# A minibinder interface on a VapC family toxin

Target, a type II toxin-antitoxin system VapC family toxin from Omnitrophica bacterium: MISKTRPNTSTTKDAATVLVDTDVLIWCMRGNDKARRALNRLKTYAVSSVTVMELIQGARSRRELKAIKAFLAQPQIVHHVMDVPVTVKALSFLESFALSHGMMMADALVAATARCADLCVFTGNAGDYRFIPGLKIRRFTL

Starting design, a 72-residue minibinder: MLMGAFKLSPEEVERDAREAARKGRKYKAEMKKYKNDEEKYARAKQKYNENLYHVKKFWGPDVLKLFKKLTS

Here is the predicted structure of the unmutated complex.
């Protein structure tokens, strides 16, 4: 097993808690105070490597890229890689839900990461996930 | 803290929402045009869903709000 799903910080507040979806992070970075306060209340939270990739891909300038990297480097953010178990689970989700629900690859990877690490997905778009049986979802409302 | 580091200007919100709405209308029209062509229909549907994904996940709440208004 080469998984890096375990927290590697000494912070213990809600350590088995939430995986924050890309939308909430983007909204925070674009200045939404409700998103900022919600993330602050979590204290410690996880992000998937696919979310890191999406944030980097969305950078509109070198200045924004630098800000994104600095944000993601904060010690309260635990990074989860897309290892073999996550990849296998994401494939299973796409086989089950891509045709029926239009599941996008990134959402499958976020959901698979959360499932494999027993985390709750914290998202503003719960409808993108709620059809997945047994997935823990915490909705962020604007 | 880096919150608000790349807040969109009102001009950027308008531009992004209008471009997303234009793409949405384009791909929806292609879905109707290609209703009897499985490959072209599937491609148009994929593009439509990708555009909607970006609006919901990447462009932020101001763009999403205006996009919904433009496509209602």
């Amino acid at each position: 097993m080469i998984s890096k799903t375990r927290p590697n910080t000494s912070t213990t507040k809600d350590a088995a808690t939430v995986l924050v979806d890309t939308d909430v992070l983007i909204w925070c970075m674009r200045g939404n105070d409700k998103a900022r306060r919600a993330l602050n209340r979590l204290k410690t939270y996880a992000v998937s490597s696919v979310t890191v990739m999406e944030l980097i891909q969305g950078a509109r300038s070198r200045r924004e890229l630098k800000a994104i990297k600095a944000f993601l480097a904060q010690p309260q953010i635990v990074h989860h890689v897309m290892d073999v178990p996550v990849t296998v689970k994401a494939l299973s989700f796409l086989e089950s839900f891509a045709l029926s629900h239009g599941m996008m690859m990134a959402d499958a990877l976020v959901a698979a990461t959360a499932r494999c690490a027993d985390l709750c997905v914290f998202t503003g778009n719960a409808g993108d996930y709620r059809f997945i049986p047994g997935l823990k979802i915490r909705r962020f409302t604007l | 803290m880096l919150m608000g580091a790349f807040k969109l200007s009102p001009e950027e919100v308008e531009r992004d929402a209008r471009e997303a709405a234009r793409k949405g209308r384009k791909y929806k029209a292609e879905m109707k045009k290609y209703k009897n062509d499985e490959e072209k229909y599937a491609r148009a549907k994929q593009k439509y869903n990708e555009n909607l994904y970006h609006v919901k996940k990447f462009w932020g709440p101001d763009v999403l709000k205006l996009f919904k208004k433009l496509t209602s």

The site on the target included an acidic cluster (Asp21, Asp23, Glu54, Asp107 and Asp128) and a largely nonpolar stretch from Ile26 to Met29, followed by Arg30. In the starting design, binder helix 2 presented Tyr53, Lys56, Lys57 and Phe58 to the acidic region, and Pro61 of helix 3 rested against target Trp27. The binder's N-terminal loop ran along target Met29 and Arg30, while helix 1 passed target Arg60.

All complexes described here were modeled, and every binding outcome is a prediction rather than a measurement. Each trial made one swap in the binder and was compared with the parent, the best design up to that point.

## The flanks: target Met104, Arg60 and Arg30

In trial 1, N49R scored level with the parent. Binder Asn49, in helix 2, had only grazed target Met104, and the arginine made a similarly faint contact with target Gly102. A backbone hydrogen bond between binder Gly4 and target Met29 also disappeared. The longer, charged side chain found no evident partner, and the swap was not kept.

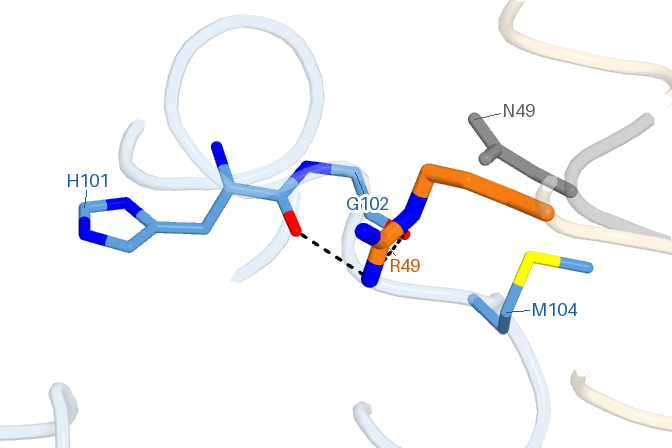
N49R beside target His101, Gly102 and Met104, with the old side chain in gray, the new one in orange and target residues in blue. Only one of the repeated predictions is pictured each time, with dashes for its possible hydrogen bonds; the discussion ignores those that don't recur across predictions.

Trial 2, D16H in helix 1, left predicted binding essentially unchanged. Binder Asp16 had formed a salt bridge with target Arg60, whereas the histidine held no lasting contact with the target. The backbone bond from binder Gly4 was again absent. Neither interaction therefore seemed to contribute much, although Asp16 stayed in the parent.

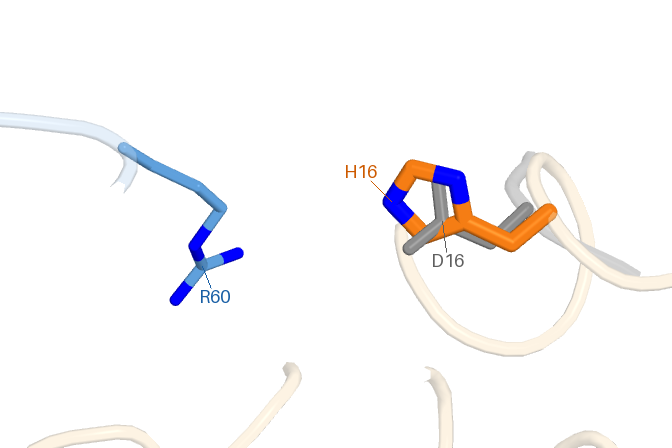
D16H next to target Arg60.

The N-terminal loop swap K7R, in trial 3, scored about the same as the parent and was set aside. Binder Lys7 had brushed target Arg30, and the arginine brushed both Arg30 and Gly31. Exchanging one long cation for another made little difference at such a loosely engaged position.

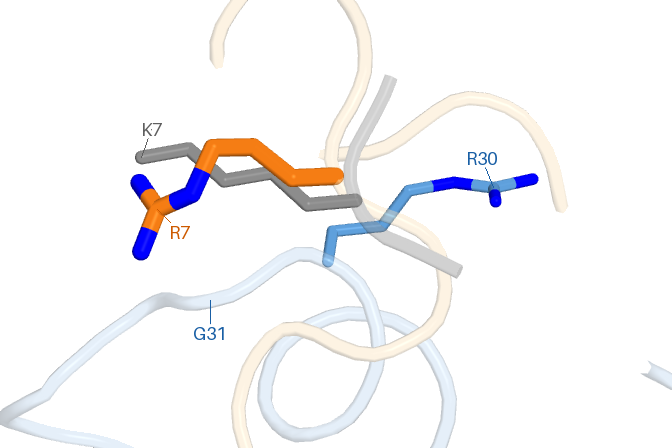
K7R alongside target Arg30 and Gly31.

## The end of helix 2 and the acidic cluster

K56F, in trial 4, was predicted to diminish binding sharply. Binder Lys56 had formed a salt bridge with target Asp128 and lain against target Asn125, to which its backbone was also hydrogen bonded. With phenylalanine, the binder could not be placed reliably, so no new contacts could be assigned. A ring with no charge cannot pair with an aspartate, which probably accounted for much of the loss.

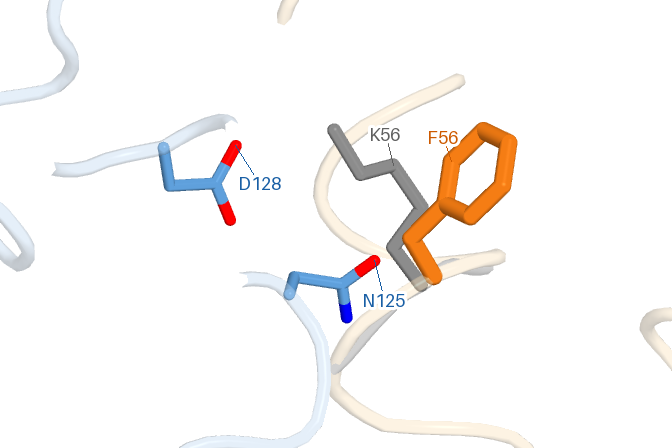
K56F near target Asn125 and Asp128.

In trial 5, K57H scored far below the parent. Binder Lys57 had reached into the target's acidic cluster, forming salt bridges with Asp21, Asp107 and Asp128, hydrogen bonding to Tyr129 and lying along Asp23 and Asn125. The histidine variant gave no dependable model of the complex. Histidine is shorter than lysine and mostly neutral at physiological pH, so it likely offered neither the reach nor the charge that these carboxylates favored. Both lysines were retained.

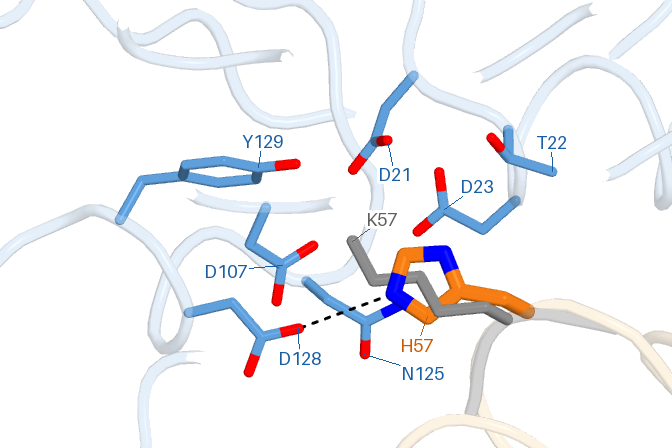
K57H among target Asp21, Thr22, Asp23, Asp107, Asn125, Asp128 and Tyr129.

Trial 6 introduced G60N, which was predicted to diminish binding. Binder Gly60, in the turn between helices 2 and 3, had sat in light contact with target Ile26, Trp27 and Arg30. With asparagine, the binder's position became uncertain. A side chain may have crowded this close approach or disturbed a turn suited to glycine's flexibility, and the glycine was kept.

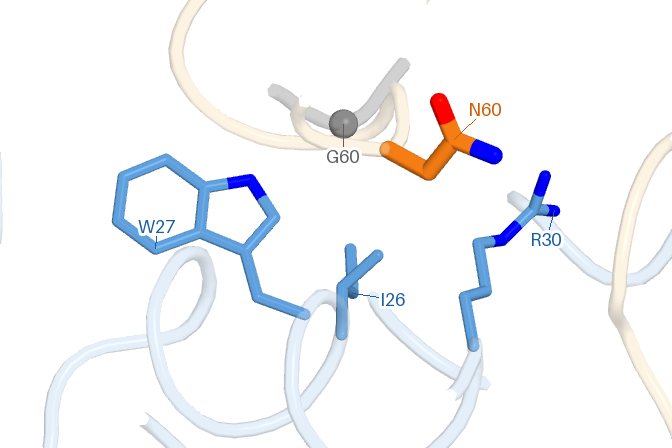
G60N facing target Ile26, Trp27 and Arg30.

## Helix 2 at target Met104

The charge reversal E50K, in trial 7, scored on a par with the parent. Binder Glu50 had leaned against target Met104, and the lysine touched it only lightly. Elsewhere, binder Phe58 gained contact with target Ile26, and the backbone bond from binder Gly4 was lost. Indifference to charge was consistent with a neutral neighbor such as methionine. Glu50 remained.

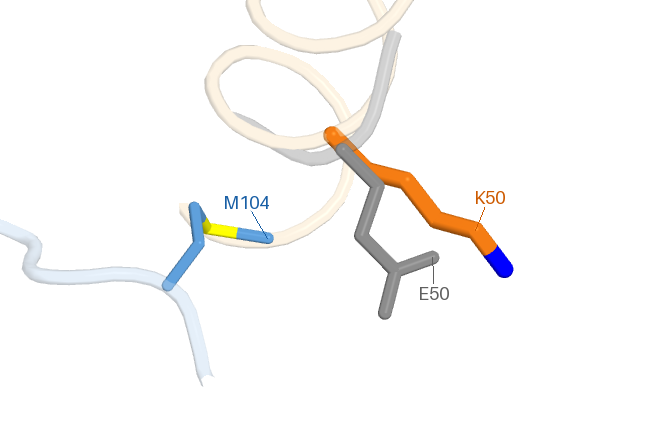
E50K beside target Met104.

## The N-terminal loop

In trial 8, M3Q had no appreciable effect on predicted binding. Binder Met3 had rested against target Cys28 and Arg36. Glutamine kept the Arg36 contact and formed hydrogen bonds to target Asp33 and the backbone of target Gly31. Hydrogen bonds at an exposed edge often only replace those made with water, which may explain the even exchange. The swap was not carried forward.

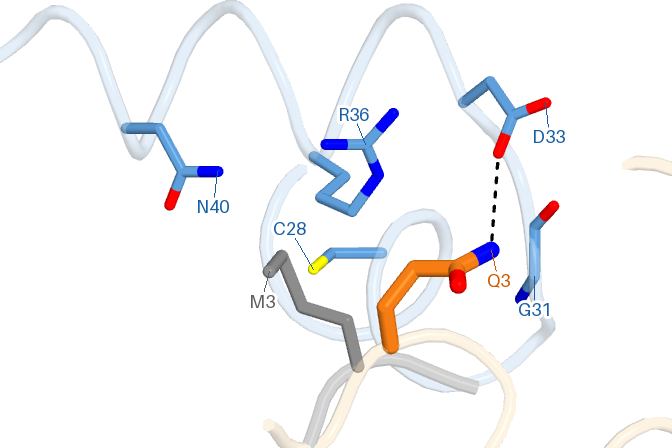
M3Q with target Cys28, Gly31, Asp33, Arg36 and Asn40.

F6Y, in trial 9, scored below the parent. Binder Phe6 had nestled against target Met29, Glu64 and Ile68, with its backbone hydrogen bonded to target Arg30. The tyrosine variant had no well-defined placement on the target. Since the two residues differ only by a hydroxyl, the mostly nonpolar recess may have lacked room or a suitable partner for that group. Phe6 was retained.

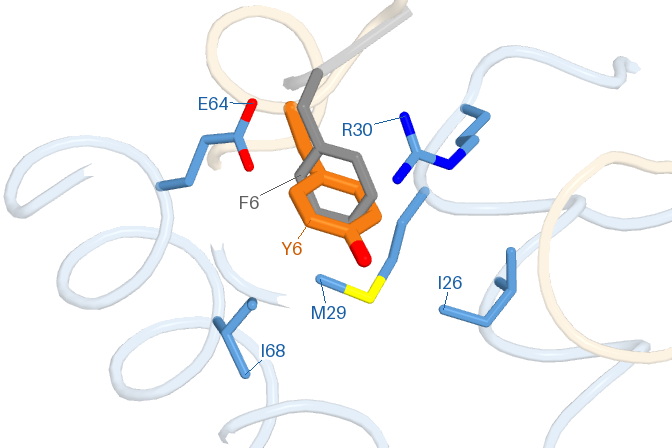
F6Y among target Ile26, Met29, Arg30, Glu64 and Ile68.

## Helix 2 at target Asn125

Trial 10 tested K56P, which scored far below the parent and was discarded. Binder Lys56 had engaged target Asp128 through its charge and target Asn125 through both backbone and side chain, and with proline the complex could not be modeled with confidence. Proline lacks a backbone amide hydrogen and may have distorted the helix. However, phenylalanine had also been heavily penalized here, so the simplest shared explanation was loss of the lysine side chain and its salt bridge.

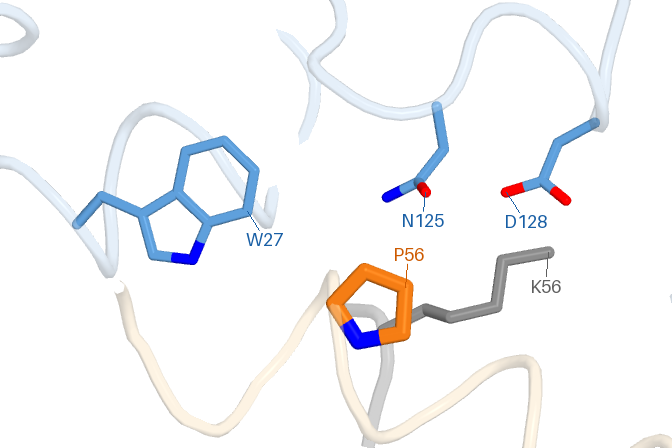
K56P with target Trp27, Asn125 and Asp128.

## Around target Arg60 and Arg30

In trial 11, R15A neither boosted nor diminished predicted binding. Binder Arg15, in helix 1, had placed its positive charge near that of target Arg60. Alanine removed this apparent repulsion and made no persistent contact of its own, while binder Met3 gained contacts with target Gly31 and Asp33. The flexible arginines were perhaps well enough screened by water for their proximity to cost little. Arg15 stayed.

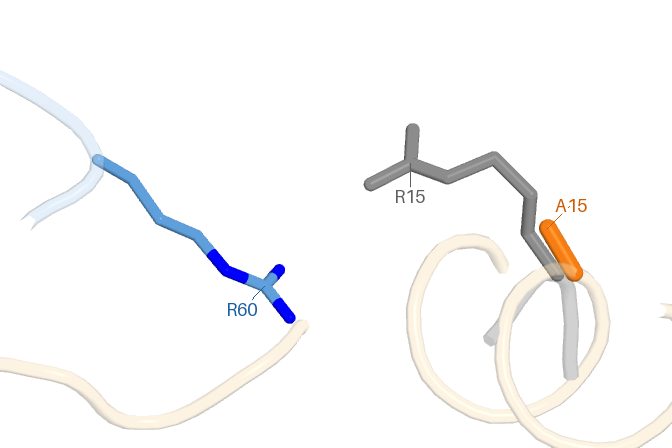
R15A opposite target Arg60.

W59F, at the end of helix 2, scored much like the parent in trial 12. Binder Trp59 and its smaller replacement both merely skimmed target Arg30, and neighboring binder Phe58 picked up a contact with target Ile26. The interface appeared not to depend on the larger indole ring, but the swap offered no gain and was dropped.

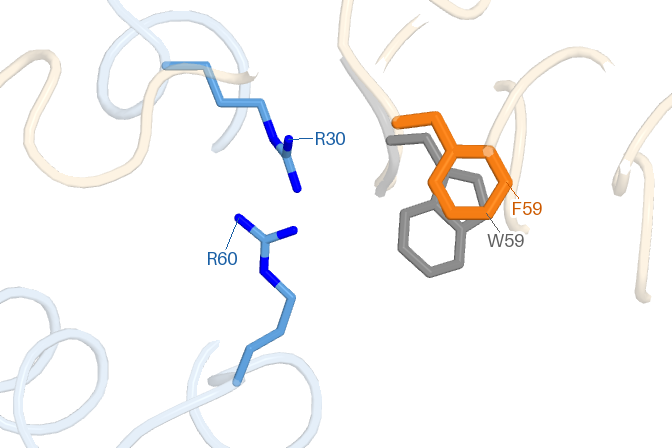
W59F near target Arg30 and Arg60.

## Helix 2 at target Glu54 and Gly102

In trial 13, F58L was predicted to boost binding substantially, and this design became the parent. Binder Phe58 and the new leucine both lay against target Glu54, and the only added contact was between binder Pro61 and target Arg30. The contacts alone did not explain so large a gain. One possibility was that the smaller, branched side chain let the end of helix 2 settle more comfortably against the target.

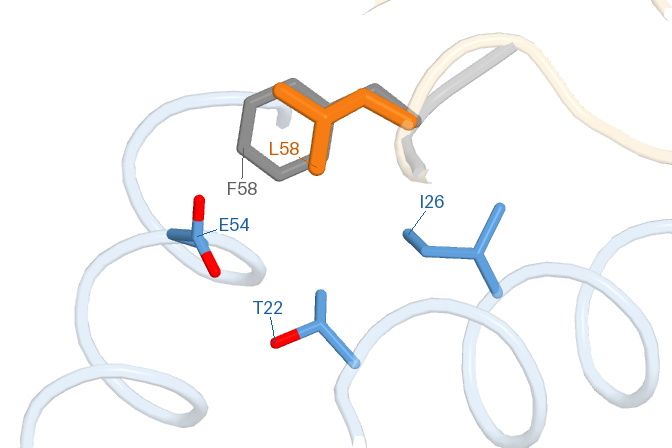
F58L beside target Thr22, Ile26 and Glu54.

Trial 14, L58Y, scored far below the new parent. The tyrosine kept leucine's contact with target Glu54, added a hydrogen bond to it and reached target Thr22. At the same time, binder Tyr53 lost its packing against target Glu54 and Ala106, and binder Glu50 drew away from target Met104. The bulky ring thus seemed to gain local contacts at the expense of the rest of the helix. With both aromatic residues well behind leucine, fit appeared to matter more than added contacts, and Leu58 was kept.

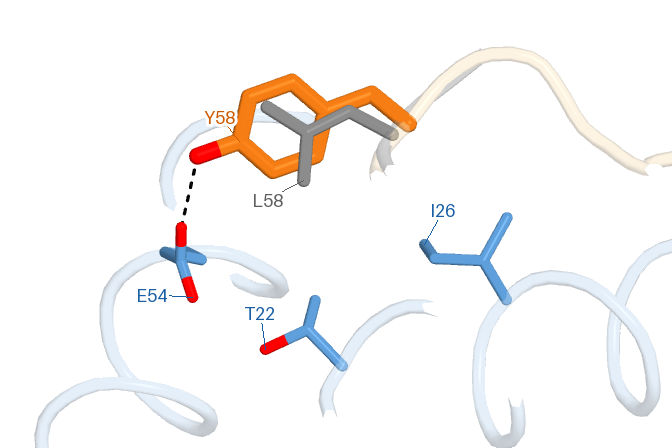
L58Y beside target Thr22, Ile26 and Glu54.

Applied to the Leu58 parent in trial 15, N49R produced no clear change in predicted binding. Binder Asn49 had lightly touched target Gly102 and Met104. Arginine sat more firmly against Gly102, but binder Tyr53 lost contact with target Asp107. As in trial 1, this peripheral position accepted arginine without benefit, and Asn49 remained.

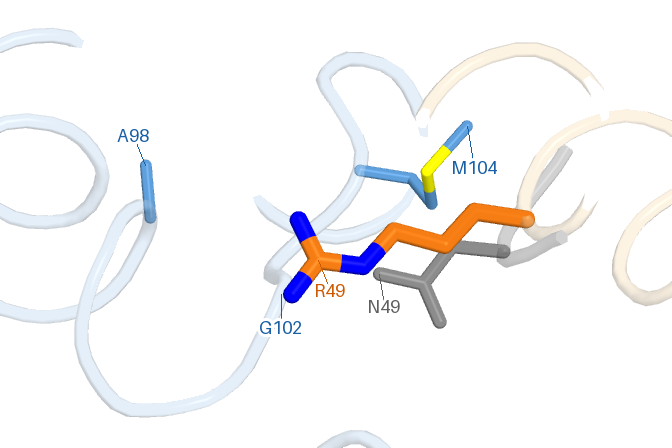
N49R near target Ala98, Gly102 and Met104.

## The N-terminal loop at target Met29

M3L, in trial 16, scored level with the parent and was not adopted. Binder Met3 had been lying against target Arg36, whereas leucine turned to the nonpolar target residues Met29 and Phe71. Methionine, glutamine and leucine had each matched their parents or served in them while favoring different neighbors, which suggested an adaptable loop position with little side-chain preference.

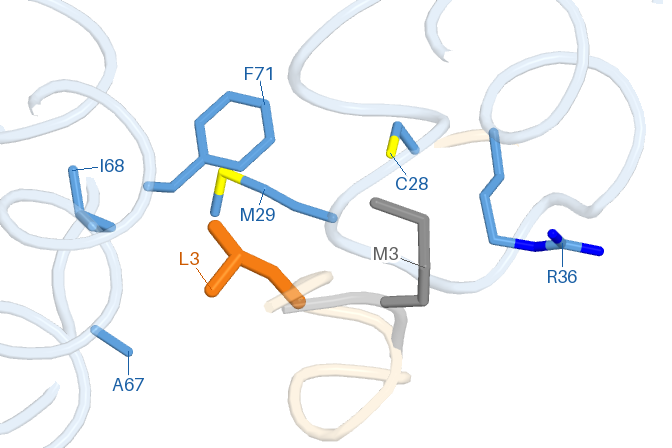
M3L with target Cys28, Met29, Arg36, Ala67, Ile68 and Phe71.

In trial 17, A5D scored above the parent and was carried forward. Binder Ala5 had grazed target Met29 and Arg63, while the aspartate grazed only Met29 and formed no salt bridge. Its neighbors shifted instead: binder Met3 settled against target Met29 and Phe71, and binder Phe6 exchanged contact with target Ile68 for Arg63. The benefit was therefore probably indirect, perhaps through a change in the loop's preferred shape or a general attraction to the basic residues nearby.

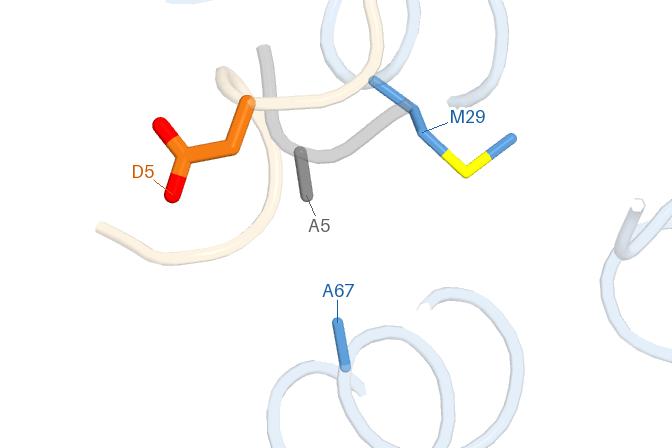
A5D next to target Met29 and Ala67.

## The resulting complex

The best design carried A5D+F58L and scored far above the starting design, with a confidently modeled interface.

Its sequence: MLMGDFKLSPEEVERDAREAARKGRKYKAEMKKYKNDEEKYARAKQKYNENLYHVKKLWGPDVLKLFKKLTS

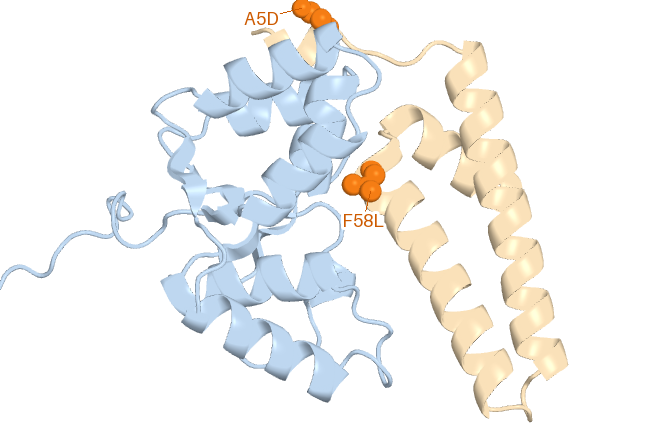
The whole final complex, with the target in pale blue, the binder in pale orange and the side chains that differ from the start as orange spheres.

## What the target favored

The predictions favored long, positively charged side chains at binder positions 56 and 57, with Lys57 reaching target Asp21, Asp107 and Asp128, and Lys56 pairing with Asp128. Beside them, position 58 did best with a medium-sized aliphatic residue, leucine, against target Glu54, and position 60 did better with glycine than with asparagine. Binder Tyr53, against target Glu54, Met104, Ala106 and Asp107, and binder Pro61, against target Trp27 and Arg30, also sat in the modeled interface, though neither was varied.

In the N-terminal loop, the models favored phenylalanine at position 6 against target Met29, and aspartate over alanine at position 5. Binder positions 3, 7, 15, 16, 49, 50 and 59 tolerated the swaps tried, so gaining hydrogen bonds or relieving a like-charge pair at these margins brought no predicted benefit. The changes to avoid, according to the predictions, were replacing Lys56 or Lys57 with an uncharged residue, placing an aromatic ring at position 58, adding a hydroxyl to Phe6 and putting asparagine in the Gly60 turn.